Mutating a nanobody against a Rhizobiaceae response regulatory protein

The target is a response regulatory domain-containing protein from Rhizobiaceae: MTATVHILLVDDDPAENVILSALMRKVTSYAITLHYVETVEAALDFIRAAGVRLDMILMDNRLQPQADFRETVPELRRNGYIGPVGVISSSISDAYFQKIDDYGVDFRIDKAELDPTAIEFILREYVKHDISAGE

The starting nanobody, numbered sequentially rather than by an antibody scheme: QVQLVESGGGLVQAGGSLRLSCAASGFIISLYATAWYRQAPGKQRELVAAIRRNGYKSYADFVKGRFTISRGNAKNTVYLQMNSLSVEDTAVYYCATASSKYGYNNFDYWGQGTQVTVSS

All structures and binding outcomes here are computed predictions, not measurements.

Problem: What happens with proline in place of Tyr102 and asparagine in place of Asp108, in the binder's CDR3?

Solution: Predicted binding is reduced. Neither this variant nor the starting nanobody settles reliably on the target, so contacts cannot say why. The start remains the working design.

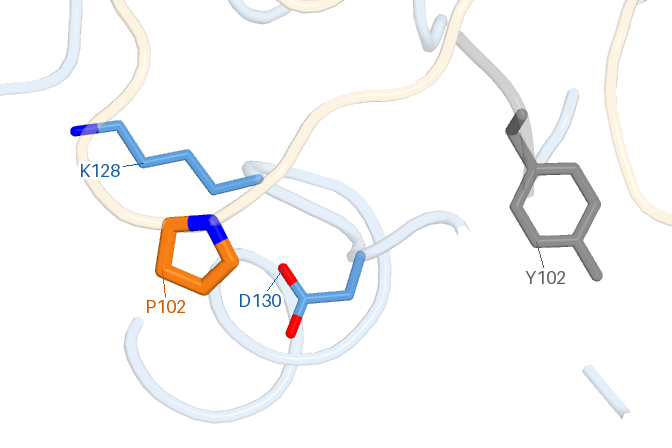
Proline (orange) in place of Tyr102 (gray, overlaid), with target Lys128 and Asp130 (blue). These views use one predicted model apiece and draw its polar contacts as dashes; the description keeps to bonds found in a majority of the models.

Problem: What about leucine in place of Phe27, alanine in place of Tyr56 and tryptophan in place of Phe107?

Solution: The variant underperforms in silico. Changing an aromatic residue in each CDR yields no dependable complex.

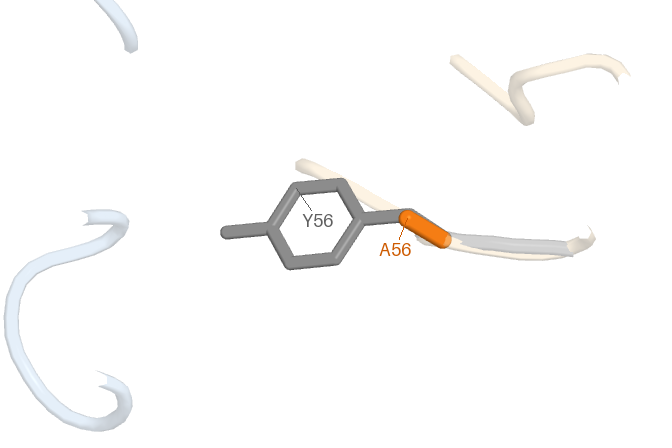
Alanine in place of Tyr56, with no target residue near enough to draw.

Problem: How does the binder fare with lysine in place of Arg52, threonine in place of Gly103 and methionine in place of Phe107?

Solution: The predicted effect is negative. The binder's placement is still too uncertain to explain it.

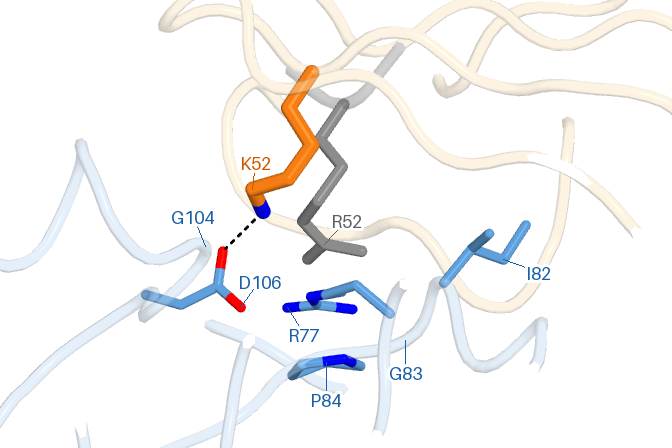
Lysine in place of Arg52, with target Arg77, Ile82 and Asp106.

Problem: Suppose we put tryptophan in place of Tyr56 and tyrosine in place of Asn105?

Solution: The modelled interaction gets weaker. Extra aromatic bulk in CDR2 and CDR3 leaves the docking unresolved.

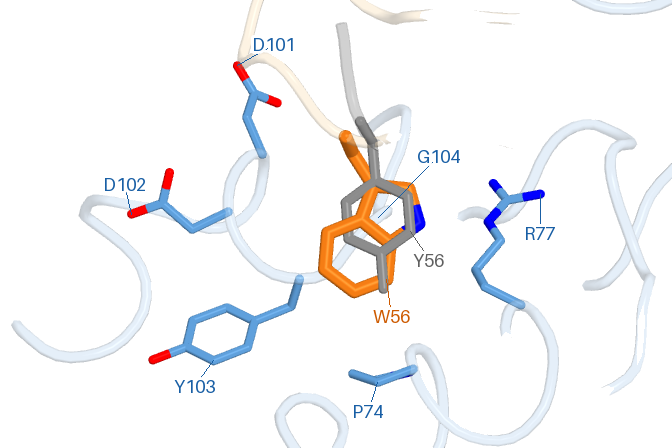
Tryptophan in place of Tyr56, with target Arg77, Asp102 and Tyr103.

Problem: And asparagine in place of Tyr32, with tryptophan in place of Tyr104?

Solution: Predicted binding is essentially unchanged. Position 104 still carries a large ring, no clear binding mode appears, and we stay with the starting sequence.

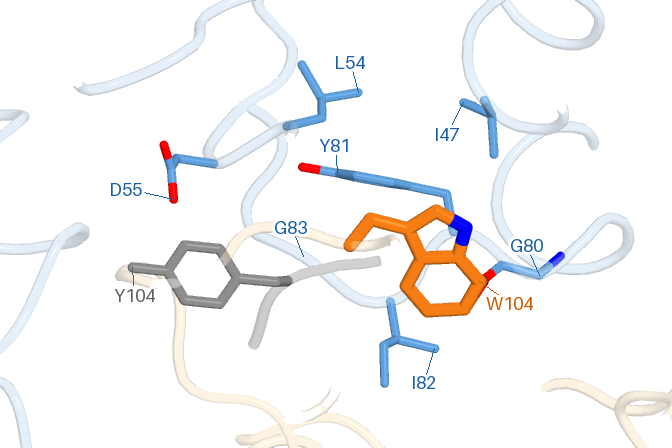
Tryptophan in place of Tyr104, with target Leu54, Tyr81 and Ile82.

Problem: What follows from isoleucine in place of Tyr56 and aspartate in place of Ser99?

Solution: This pair underperforms in silico and is dropped, with no trustworthy contacts to interpret.

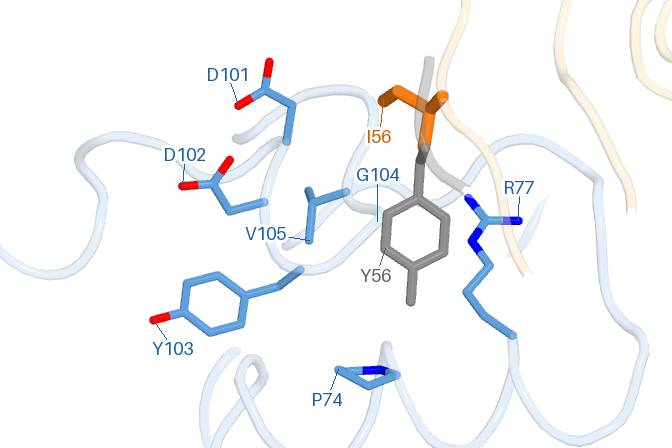
Isoleucine in place of Tyr56, with target Arg77, Asp102 and Tyr103.

Problem: What if aspartate in place of Ser99 comes with asparagine in place of Ser100 and glycine in place of Tyr104?

Solution: Predicted binding is improved, and this becomes the working design. A defined complex now appears. In CDR3, Asp99 rests against target Lys128 and Ile131, Asn100 hydrogen-bonds to the backbone of target Val127, and Gly104 forms a backbone-to-backbone hydrogen bond with target Ile82. Having no side chain, glycine may let the two main chains approach as tyrosine and tryptophan could not, though this step does not isolate it.

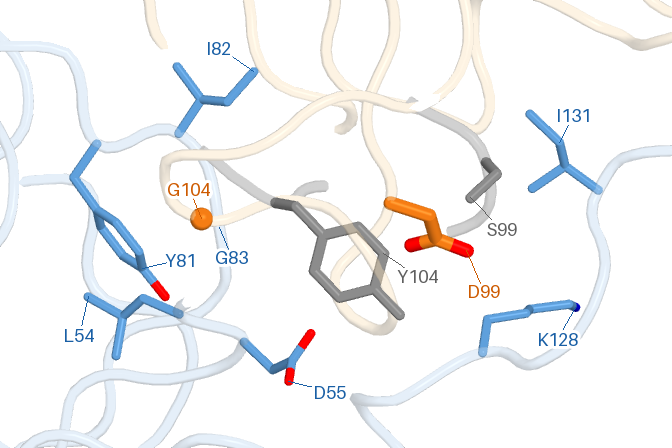
Glycine in place of Tyr104 and aspartate in place of Ser99, with target Ile82, Lys128 and Ile131.

Problem: What do we get from arginine in place of Tyr56, glutamine in place of Ser58 and tryptophan in place of Gly104?

Solution: The modelled interaction weakens, and the defined placement is lost. In the working design, which stands, Tyr56 and Ser58 both lie against target Arg77. Arginine at 56 might repel that residue, while tryptophan might obstruct the backbone bond to target Ile82.

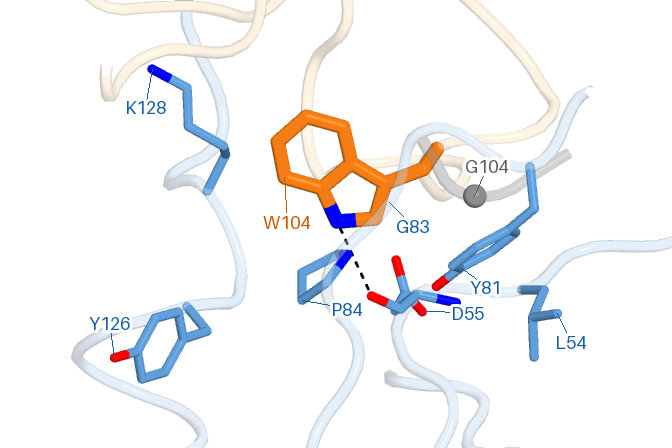
Tryptophan in place of Gly104, with target Leu54, Tyr81 and Gly83.

Problem: How about serine in place of Ala98, histidine in place of Asn100 and arginine in place of Lys101?

Solution: The predicted effect is negative, so none is kept. Removing Asn100 may cost its bond to target Val127, but the variant docks too uncertainly to confirm this.

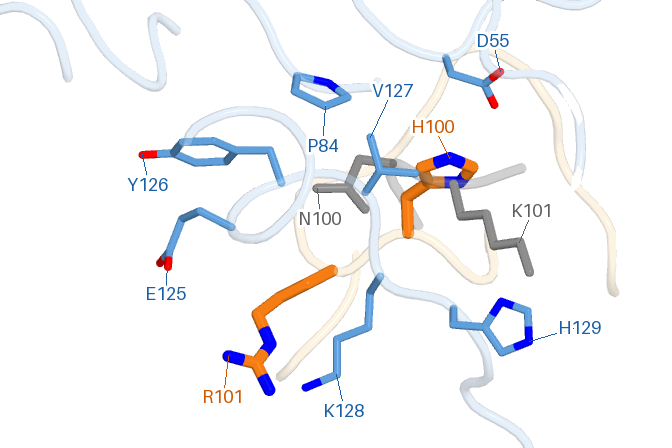
Histidine in place of Asn100 and arginine in place of Lys101, overlaid on the earlier pose, with target Val127 and His129.

Problem: What comes of histidine in place of Tyr102, arginine in place of Asn106 and methionine in place of Phe107?

Solution: The variant outperforms the working design in silico and replaces it. Met107 keeps phenylalanine's nonpolar contact with target Ile82, Arg106 grazes the same residue, and His102 just reaches target Tyr126. Binder Asn105 gains a hydrogen bond to the Ile82 backbone. However, hydrogen bonds to target Val52 and Leu54 disappear, as does the salt bridge from binder Asp108 to target Arg53, so the contacts do not readily explain the gain.

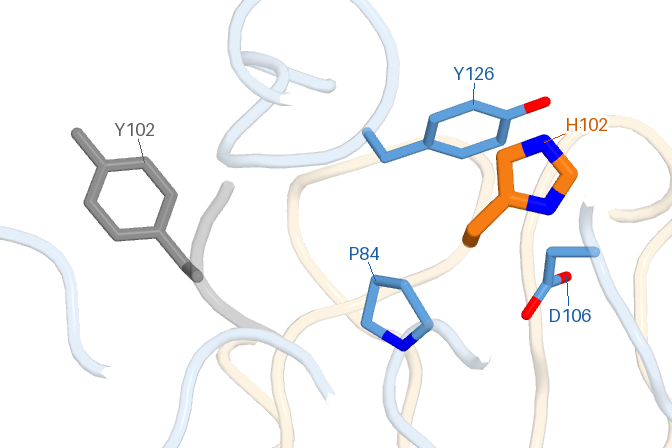
Histidine in place of Tyr102, with target Pro84, Asp106 and Tyr126.

Problem: What is the effect of asparagine in place of Lys101, glutamate in place of Asn105 and valine in place of Arg106?

Solution: Predicted binding is reduced, and the mutations are discarded. Asn105 had engaged target Leu54, Tyr81 and Ile82, whereas neither Glu105 nor Val106 holds a lasting contact. Position 101 also leaves target His129. A carboxylate at 105 plausibly suits this patch of nonpolar side chains and backbone carbonyls poorly.

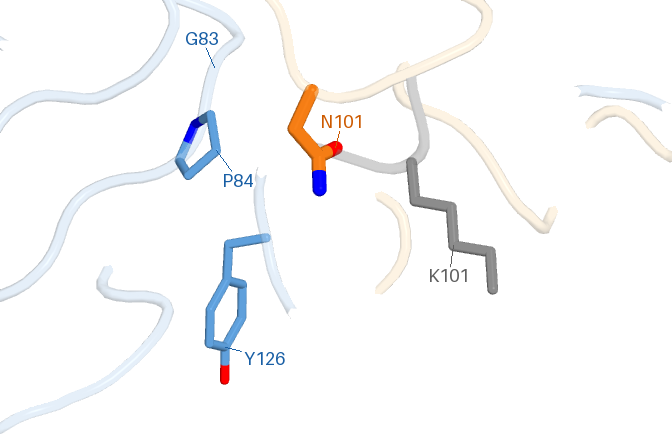
Asparagine in place of Lys101, with target Gly83, Pro84 and Tyr126.

Problem: Where do serine in place of Gly26, aspartate in place of Arg52 and glutamate in place of His102 take us?

Solution: The modelled interaction gets much weaker, and the working design stays. Its Arg52, despite lying near the like-charged target Arg77, makes a salt bridge with target Asp106 and a hydrogen bond to the Ile82 backbone. A short, negative aspartate would probably lose both and repel Asp106, and Glu102 could add to the repulsion. This is inference, since the variant has no reliable placement.

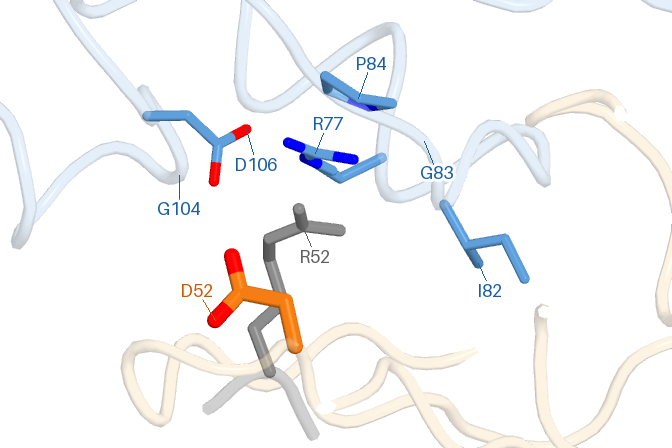
Aspartate in place of Arg52, with target Arg77, Ile82 and Asp106.

Problem: What does tyrosine do in place of each of Leu31, Asp99 and Asn100?

Solution: The variant underperforms in silico and is set aside. Tyr31 makes no stable contact, but Tyr99 lies against target Lys128, Asp130 and Ile131, and Tyr100 against target Tyr126. Meanwhile binder Asn105 loses its hydrogen bonds to target Leu54 and Ile82. New packing at one end of CDR3 may come at the other end's expense.

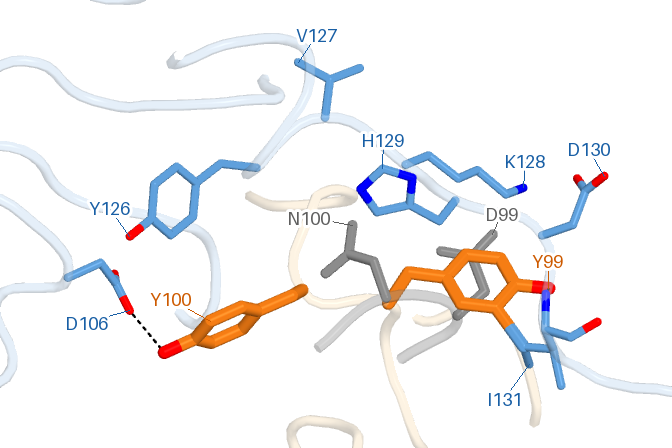
Tyrosines in place of Asp99 and Asn100, with target Tyr126, Lys128 and Ile131.

Problem: What should we expect from methionine in place of Thr34, arginine in place of Lys101 and tyrosine in place of His102?

Solution: Predicted binding is greatly improved, and all three are carried forward. Where Lys101 leaned on target His129, Arg101 forms a salt bridge and a backbone hydrogen bond with target Asp130. Where His102 only brushed target Tyr126, the larger tyrosine sits against both Pro84 and Tyr126 and hydrogen-bonds to Glu125. Met34 has no persistent target contact, and binder Asn105 gives up some backbone bonding.

The new charge pair and ring packing are plausible causes, but neither is tested alone. Context seems to matter too, since Arg101 earlier belonged to a losing set, and removing Tyr102 to a winning one.

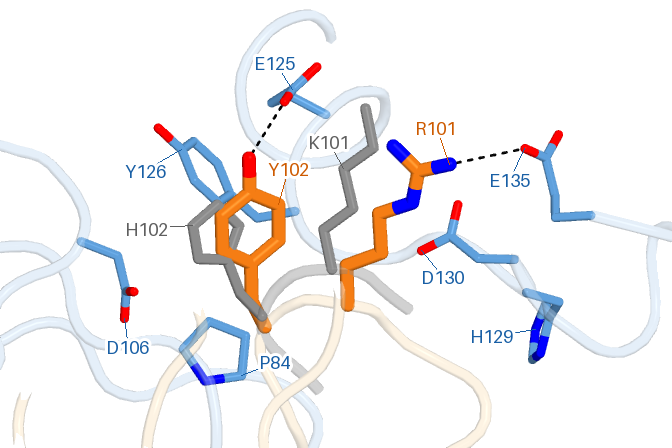
Tyrosine in place of His102 and arginine in place of Lys101, with target Pro84, Glu125, Tyr126 and Asp130.

Problem: How do serine in place of Asn100, serine in place of Asn105 and phenylalanine in place of Met107 compare?

Solution: The predicted effect is negative, and the working design holds. Ser105 stays against target Leu54 and Tyr81, and Phe107 against Ile82. But position 100 loses its hydrogen bond to the target backbone at Tyr126, and position 105 its bond at Val52. Serine may be too short to reach them.

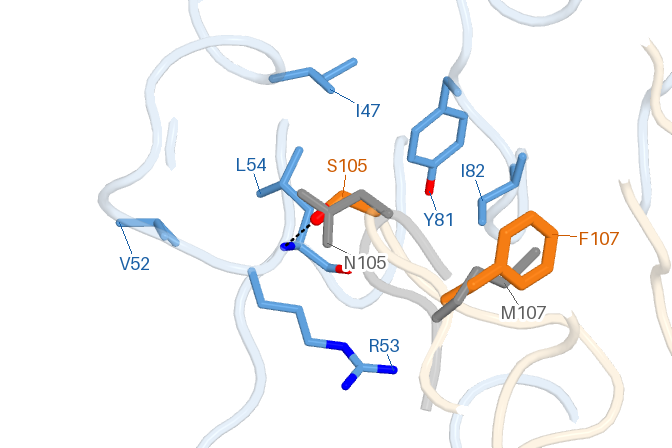
Serine in place of Asn105 and phenylalanine in place of Met107, with target Val52, Leu54 and Ile82.

Problem: What happens with leucine in place of Asn105 and tyrosine in place of Arg106?

Solution: The modelled interaction gets stronger, and both join the working design. Asn105 had hydrogen-bonded to the target backbone at Val52 and Leu54. Leucine gives that up and nestles among target Ile47, Val52, Leu54 and Tyr81, a hydrophobic cluster that probably favors a nonpolar partner. Position 106 shifts its hydrogen bond from the backbone of target Gly51 to that of Val52, and may also contribute.

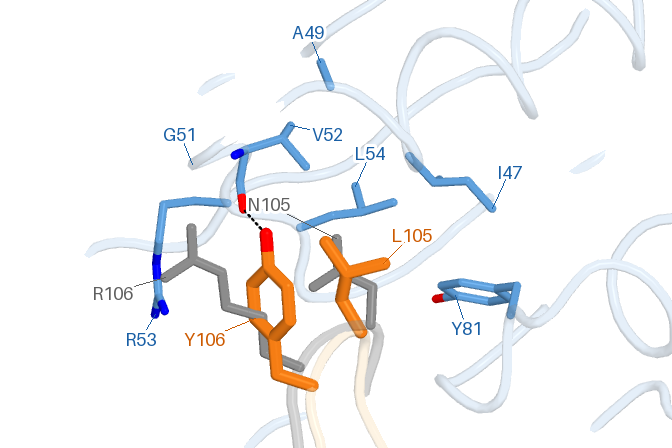
Leucine in place of Asn105 and tyrosine in place of Arg106, with target Ile47, Val52, Leu54 and Tyr81.

Problem: And serine in place of Ala98, with asparagine in place of Leu105?

Solution: Predicted binding is sharply reduced, so neither is kept. Asn105 recovers hydrogen bonds to target Val52 and Leu54, but of leucine's packing partners it retains only Leu54. Binder Asn54 also loses target Asp101. This suggests that filling the cluster matters more than bonding to its backbone, although Ser98, which only skims target Ile131, appears in an earlier losing set and may share the blame.

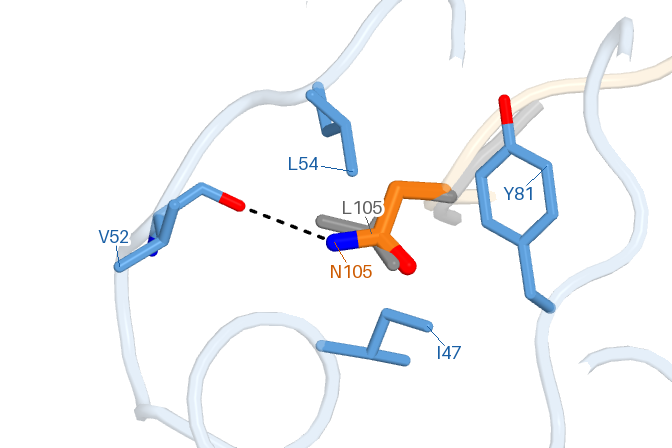
Asparagine in place of Leu105, with target Ile47, Val52, Leu54 and Tyr81.

The best design overall carries Met34, Asp99, Asn100, Arg101, Gly104, Leu105, Tyr106 and Met107. It far outperforms the start in silico, with a confidently predicted interface.

Its sequence: QVQLVESGGGLVQAGGSLRLSCAASGFIISLYAMAWYRQAPGKQRELVAAIRRNGYKSYADFVKGRFTISRGNAKNTVYLQMNSLSVEDTAVYYCATADNRYGGLYMDYWGQGTQVTVSS

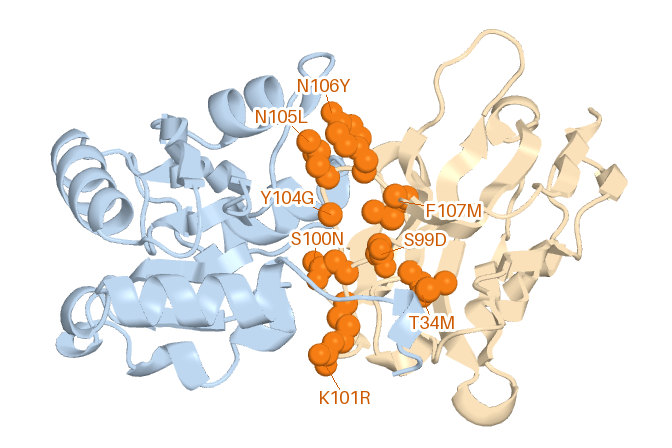
The final complex, with the target pale blue, the binder pale orange and the side chains that differ from the start as orange spheres.

So what does this target want from a binder? In CDR3, the predictions favor glycine at 104, pairing with the backbone of target Ile82, and leucine at 105, filling the cluster of target Ile47, Val52, Leu54 and Tyr81. Around them they favor an aromatic ring at 102 against target Pro84 and Tyr126, a nonpolar side chain at 107 against Ile82, and residues at 100 and 106 that can hydrogen-bond to the target backbone. Arginine at 101 accompanies a large gain, but its salt bridge is not among the final design's main contacts.

Outside CDR3, the modelled interface uses a positive Arg52 opposite target Asp106, a polar Asn54 at target Asp101, and Tyr56 and Ser58 against target Arg77. In the framework, Leu47 covers target Gly80 and Ile82 and Asp61 pairs with target Arg78, though no step tests either.

The predictions disfavor acidic residues at 52 or 105, a bulky ring at 104, a small polar residue in place of Leu105, and replacements for Tyr56 or Asn100. Because every step changes several residues together, each of these preferences remains an inference.